Fitting a nanobody to a bacterial response regulatory domain

How can a binder cover exposed hydrophobic side chains while satisfying the polar groups around them? This site on a bacterial response regulatory domain-containing protein poses that problem: a helix displays leucine, tryptophan and methionine, with charged residues and loops nearby. Nothing here is measured in a lab: the structures are predicted, and each effect is judged by how the modelled interface scores.

Target sequence: MTTALIVEDSLTDRNLLTSYLQKAGMTVKTAQSCEEALNIIQQMSLDVVFLDVVLPGQSGFEFCRDLKTNEDTRAIPIIICSTKDTEADKLWGSMLGADAYLTKPVDQQLLTQTVEQLIP

Starting nanobody: EVQLLESGGGEVQPGGSLRLSCAASGFTFSKYIMSWYRQAPGKQREWVSIINELGKIKYAESVKGRFTISRDNAKNTLYLQMSSLRAEDTAVYYCARWELDGDSPDYEISIYWGQGTLVTVKP

Backbone model:
Amino acid sequence: MTTALIVEDSLTDRNLLTSYLQKAGMTVKTAQSCEEALNIIQQMSLDVVFLDVVLPGQSGFEFCRDLKTNEDTRAIPIIICSTKDTEADKLWGSMLGADAYLTKPVDQQLLTQTVEQLIP
Amino acid sequence: EVQLLESGGGEVQPGGSLRLSCAASGFTFSKYIMSWYRQAPGKQREWVSIINELGKIKYAESVKGRFTISRDNAKNTLYLQMSSLRAEDTAVYYCARWELDGDSPDYEISIYWGQGTLVTVKP
């Protein structure tokens, strides 16, 4: 059983990602903030986290960094999903430890390919 | 007070080597993503290499295989080993600290710049 966590405060974006991941055969959990996401991460095993950058409170970039510098969570694959699409934004995400970067609007085929590469 | 102080620049013949150093102070160096940029005369500043706090490294395609970035967290120092230098590598080289601008409504990346060190590769 493959379980994904979506960290996204936009209902529209959260529903879209949920639909795509469920069609790919995954169990989906959602969070609307980094604090809520952390509670879920501490309570269950996750195979991948989809993380928006612009969130209420802590940014998704900083959350990604926190997860990747903590030995308890660093192994969890993180896919950043963001409207920020410059080469610098993608490089920044990668250097904070993100395993992939998907620009919004998220393409279903690219999302599926990315998940398959990270979670064989 | 945050400071980034580059050194090691100078003149070199084509094919030569230089090692740049960046002494960092005023912040917890080991916690920051650090990078090198360069600016050739009349050109925009361009990214050269980057290293994160865990040692993950990336290079610009134009320098890959010739430049090596490293950090010594015990000495709060960032390095750039440059080899096989070419005329097009002539530039002012800048040490840069990356951080998220918490004052930006969309969390823009903020870069703190050093003062730069000039590297001149003779024709």

Numbering runs sequentially along each chain, with no antibody scheme, and residues are the binder's unless marked as the target's. Each variant is made from, and compared with, the best design so far, called the parent.

What does K31->F do in CDR1?

Result: The variant scores level with the parent, so K31 stays. Lysine has no consistent contact with the target, while F31 hydrogen-bonds to target R65 through its backbone, and L100 gains contact with target E62. The new ring itself finds no steady partner, which may be why little changes.

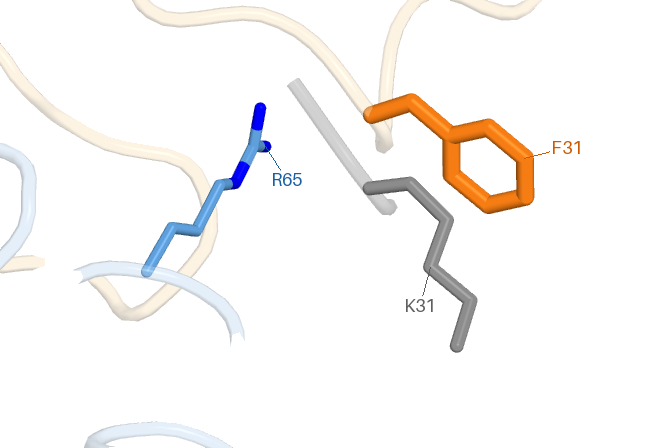
K31->F near target R65, with the old side chain gray, the new one orange and the target residue blue. Each close-up shows one of several predicted models, with close polar atoms joined by dashes; some don't hold up in repeat predictions, and the text doesn't count them.

How does Y107->L fare in CDR3?

Result: The modelled interface holds steady, and Y107 is retained. Tyrosine lies against target loop residues V54 and S59 and hydrogen-bonds to the backbone of target G57. Leucine loses that bond, keeps the packing and adds target V53, suggesting that nonpolar contact can serve equally well.

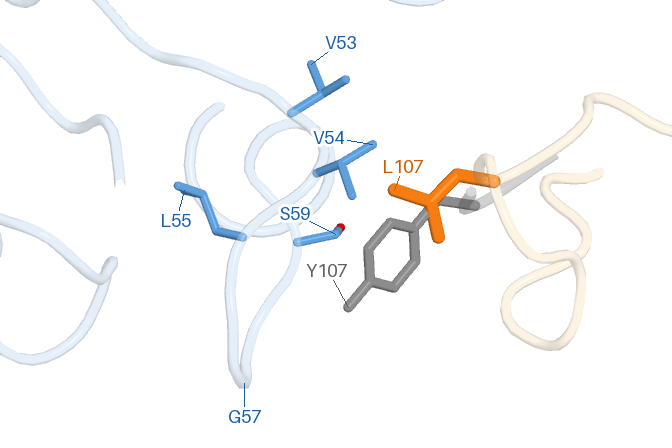
Y107->L beside target V53, V54, G57 and S59.

What follows from I50->L in CDR2?

Result: The mutation is predicted to impair binding severely and is dropped. I50 rests against target L91 and M95 on the helix. With leucine, no reliable bound arrangement emerges, leaving no new contacts to inspect. The two side chains are equal in size, so the position of the branch probably matters.

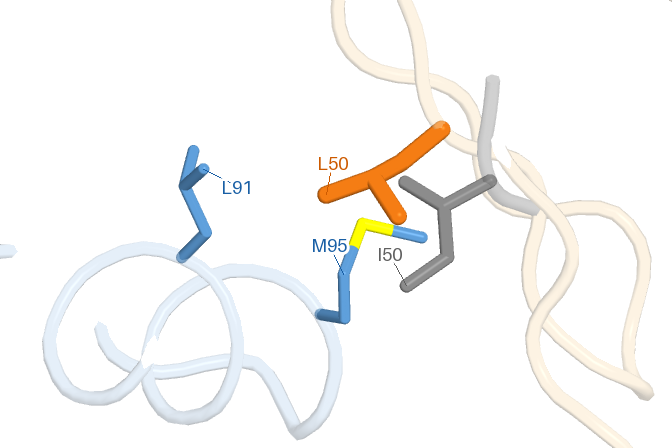
I50->L with target L91 and M95.

What happens with I33->F in CDR1?

Result: The modelled interface improves, and this variant becomes the parent. Isoleucine touches target W92 and M95; phenylalanine keeps both and reaches target L96, while K58 gains packing against target S94. An aromatic ring is chemically suited to this hydrophobic patch, though the comparison does not establish which contact, if any, brings the gain.

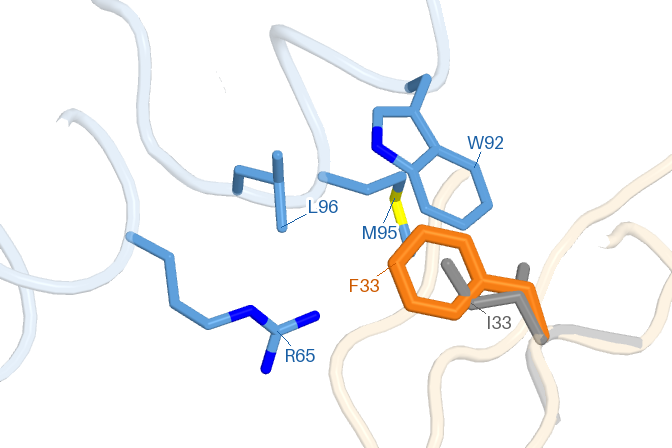
I33->F among target R65, W92, M95 and L96, with the old binder overlaid on the new pose.

How does the design respond to I109->N in CDR3?

Result: It scores below the parent, so I109 stays. Isoleucine fits against target A88, D89 and W92, whereas asparagine makes no lasting contact. The binder shifts: K56, K58 and W98 lose packing against target M95, S94 and A88, respectively, and K58 meets target L91. A polar amide seems a poor substitute for this hydrophobic support.

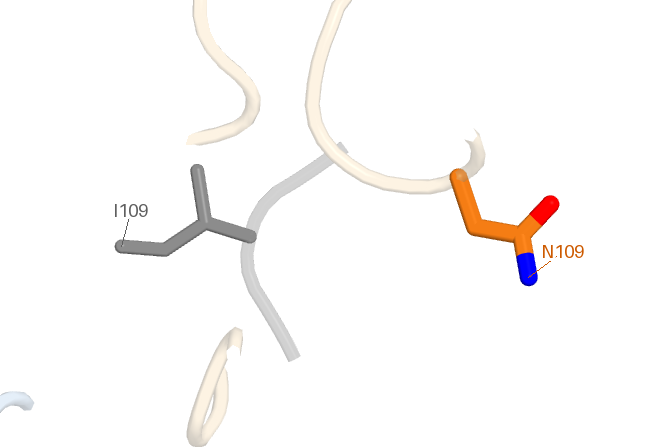
I109->N, with the old binder overlaid on the new pose.

What is the effect of K58->W in CDR2?

Result: The modelled interface deteriorates sharply, and K58 is kept. Lysine hydrogen-bonds to target S94 and lies along target S94 and M95. The tryptophan variant cannot be placed on the target with confidence. A bulky, rigid ring plausibly cannot reproduce what a flexible chain with a polar tip does here.

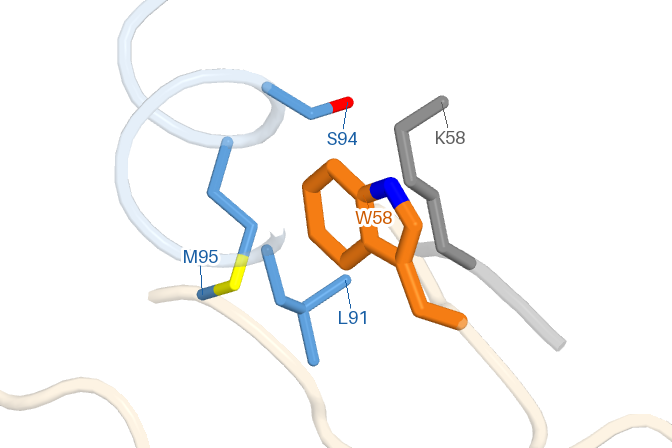
K58->W beside target L91, S94 and M95.

Does F33->T in CDR1 make a difference?

Result: Predicted binding is about the same, and the parent keeps F33. Of the ring's partners, target W92, M95 and L96, threonine retains only the tryptophan, and N52 loses its hydrogen bond to the backbone of target M95. The contacts do not explain why these losses cost so little.

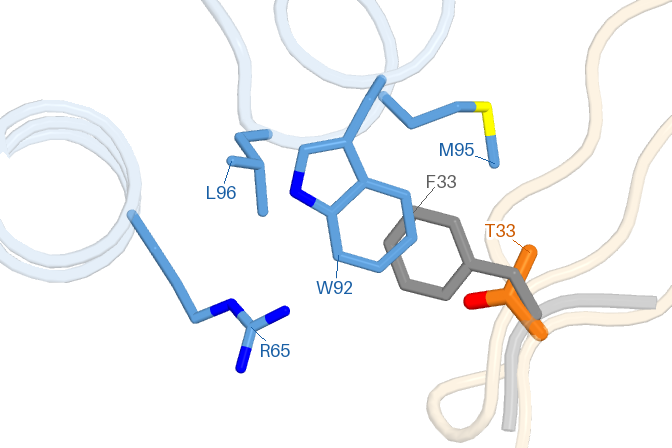
F33->T with target R65, W92, M95 and L96.

What comes of I109->L in CDR3?

Result: This mutation is predicted to impair binding and is not carried forward. Leucine still meets target A88 and W92 but loses target D89, and K58 no longer packs against target S94. Since both asparagine and leucine fall short, the position appears to need isoleucine's shape as well as its hydrophobicity.

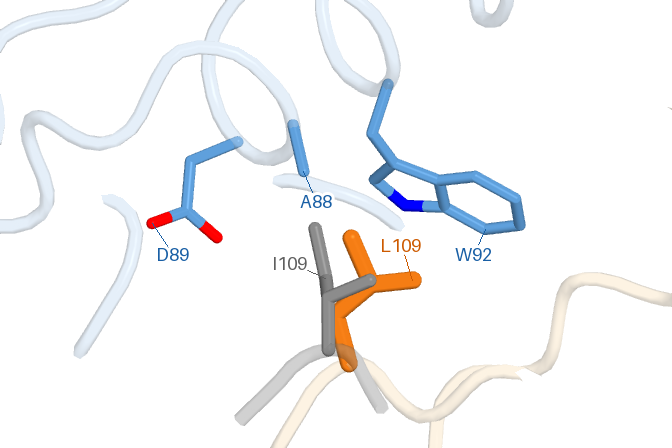
I109->L beside target A88, D89 and W92.

How does Y107->N in CDR3 compare?

Result: It scores alongside the parent, which remains in place. The parent's tyrosine touches target V53, V54 and S59 and bonds to the backbone of target G57. Asparagine keeps target V53 and hydrogen-bonds to target S59, while I109 loses target A88. This loop surface seems to accept a small polar partner too.

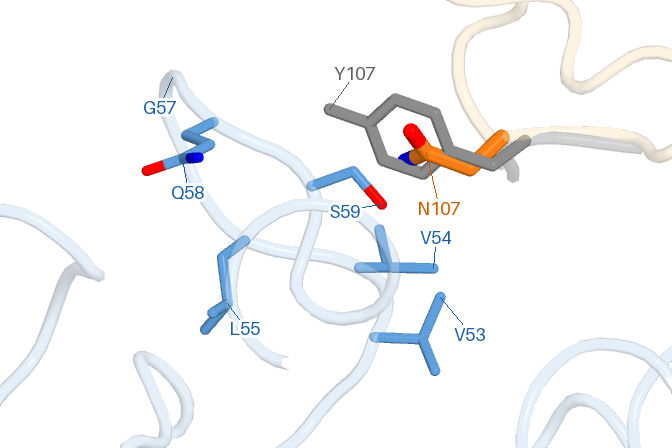
Y107->N near target V53, V54, G57 and S59.

What does L100->Q change in CDR3?

Result: The modelled interface neither improves nor deteriorates appreciably, so L100 stays. Both side chains lie against target F61 and W92, and glutamine adds a hydrogen bond to that tryptophan. Packing lost elsewhere may offset the bond: K58 gives up that with target S94, and I109 that with target A88 and D89.

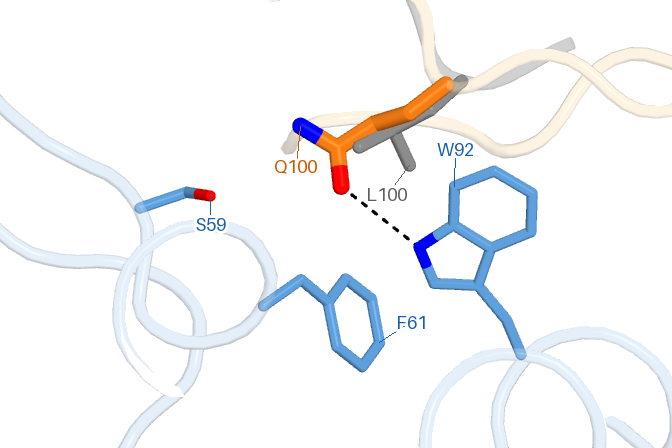
L100->Q with target S59, F61 and W92.

Where does I50->V in CDR2 leave the design?

Result: The variant scores below the parent and is set aside. In this parent I50 contacts target M95, as does valine, but K58 loses its packing against target S94. Valine keeps isoleucine's branch point with one carbon fewer. Together with the leucine result, this suggests that both length and branching count here.

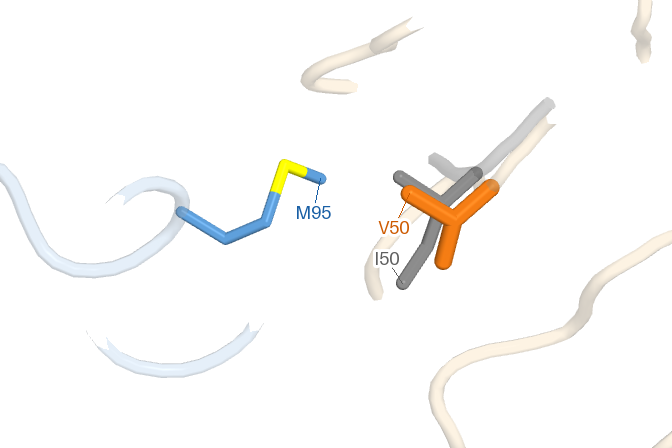
I50->V beside target M95.

What about I51->W in CDR2?

Result: The modelled interface deteriorates, and I51 remains. Isoleucine only grazes target M95, tryptophan has no stable target contact, and K58 again loses packing against target S94. The effect is probably indirect, with the large ring disturbing how CDR2 presents its other residues.

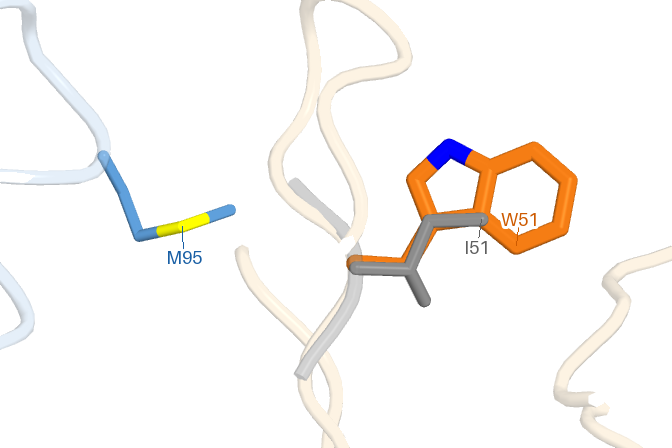
I51->W near target M95.

How does Y107->I play out in CDR3?

Result: No clear change in binding is predicted, and Y107 is kept. Isoleucine preserves the packing against target V53, V54 and S59. The bond to target G57 disappears, the residue's own backbone bonds to target K84, and I109 loses target A88. With leucine and asparagine also tolerated, tyrosine's ring and hydroxyl look dispensable.

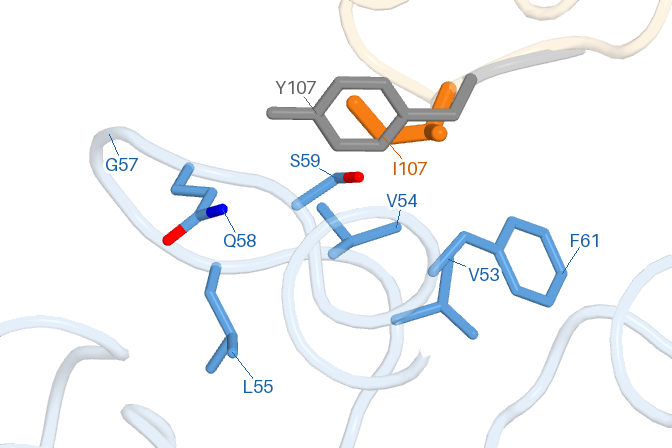
Y107->I among target V53, V54, G57, S59 and F61.

What does F33->M do in CDR1?

Result: The variant and parent score about equally, so F33 stays. Methionine covers target W92 and M95 without reaching target L96. Threonine also matches phenylalanine without that contact, so neither reach nor aromaticity readily explains phenylalanine's advantage over isoleucine.

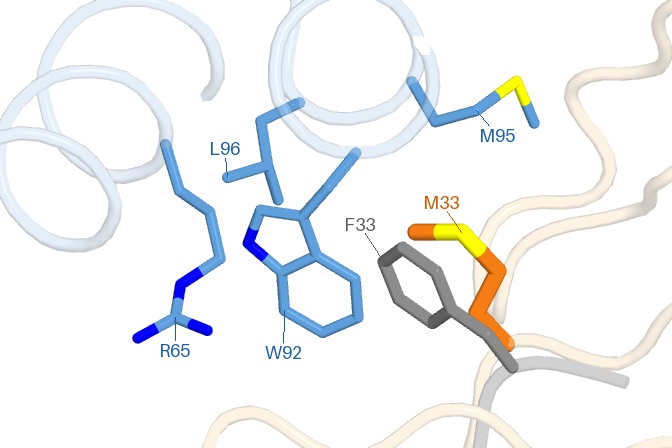
F33->M with target R65, W92, M95 and L96.

What is the outcome of E53->D in CDR2?

Result: The mutation is predicted to improve binding and joins F33 in the new parent. Glutamate and aspartate both form a salt bridge with target R65, so the contacts alone do not explain the gain. Aspartate is one methylene shorter and may hold the charge in a better position, or with less flexibility.

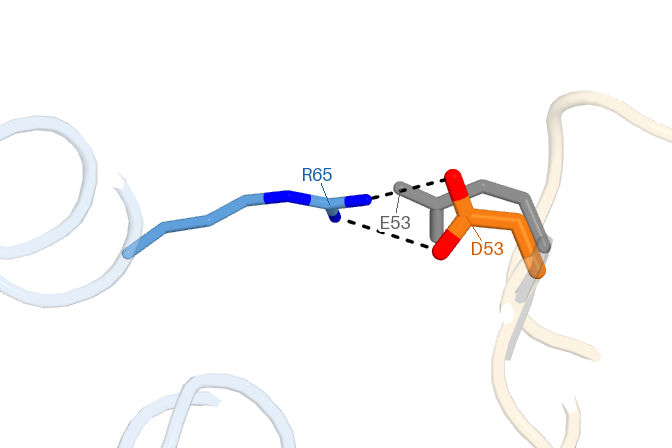
E53->D beside target R65.

How does W98->F fare in CDR3?

Result: It scores above the parent and is carried forward. Phenylalanine touches target A88, L91 and W92, just as tryptophan does, and Y107 gains contact with target V53, though that contact also appears in earlier models. The smaller ring may sit more comfortably against the helix while covering the same residues.

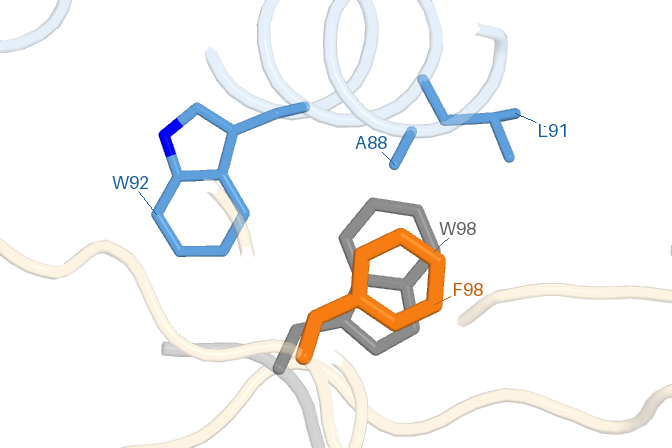
W98->F with target A88, L91 and W92.

The best design overall combines I33->F, E53->D and W98->F. It scores far above the start, and its interface is predicted with confidence.

Final sequence: EVQLLESGGGEVQPGGSLRLSCAASGFTFSKYFMSWYRQAPGKQREWVSIINDLGKIKYAESVKGRFTISRDNAKNTLYLQMSSLRAEDTAVYYCARFELDGDSPDYEISIYWGQGTLVTVKP

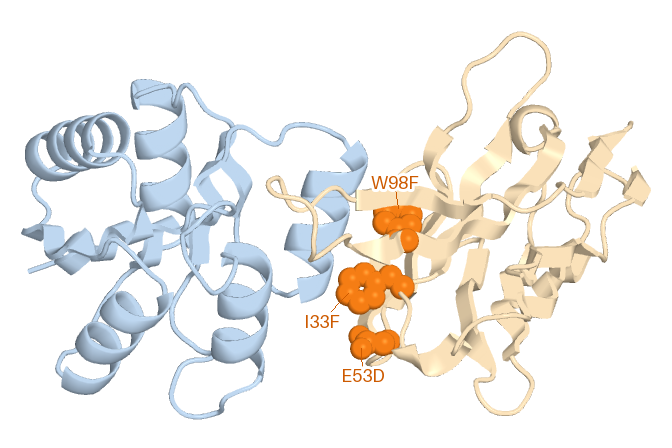
The final complex, with the target pale blue, the binder pale orange and the side chains of I33->F, E53->D and W98->F as orange spheres.

What does this target want from a binder?

The predictions favor closely fitted hydrophobic cover for target L91, W92 and M95, supplied by F33, framework W47, I50, F98, L100 and I109. Isoleucine is preferred at binder positions 50 and 109, and phenylalanine over tryptophan at 98. Around this patch they favor polar partners: a short acid at 53 for target R65, and lysine at 58 for target S94. N52 and K56 add hydrogen bonds to the target's backbone, although neither is varied here.

Other binder positions allow more freedom. Position 33 accepts phenylalanine, methionine or threonine, with isoleucine less favored; 100 accepts leucine or glutamine; and 107 takes aromatic, aliphatic or polar side chains. The predictions argue against tryptophan at 51 or 58, asparagine at 109, and even the conservative-looking choices of leucine at 50 or 109 and valine at 50.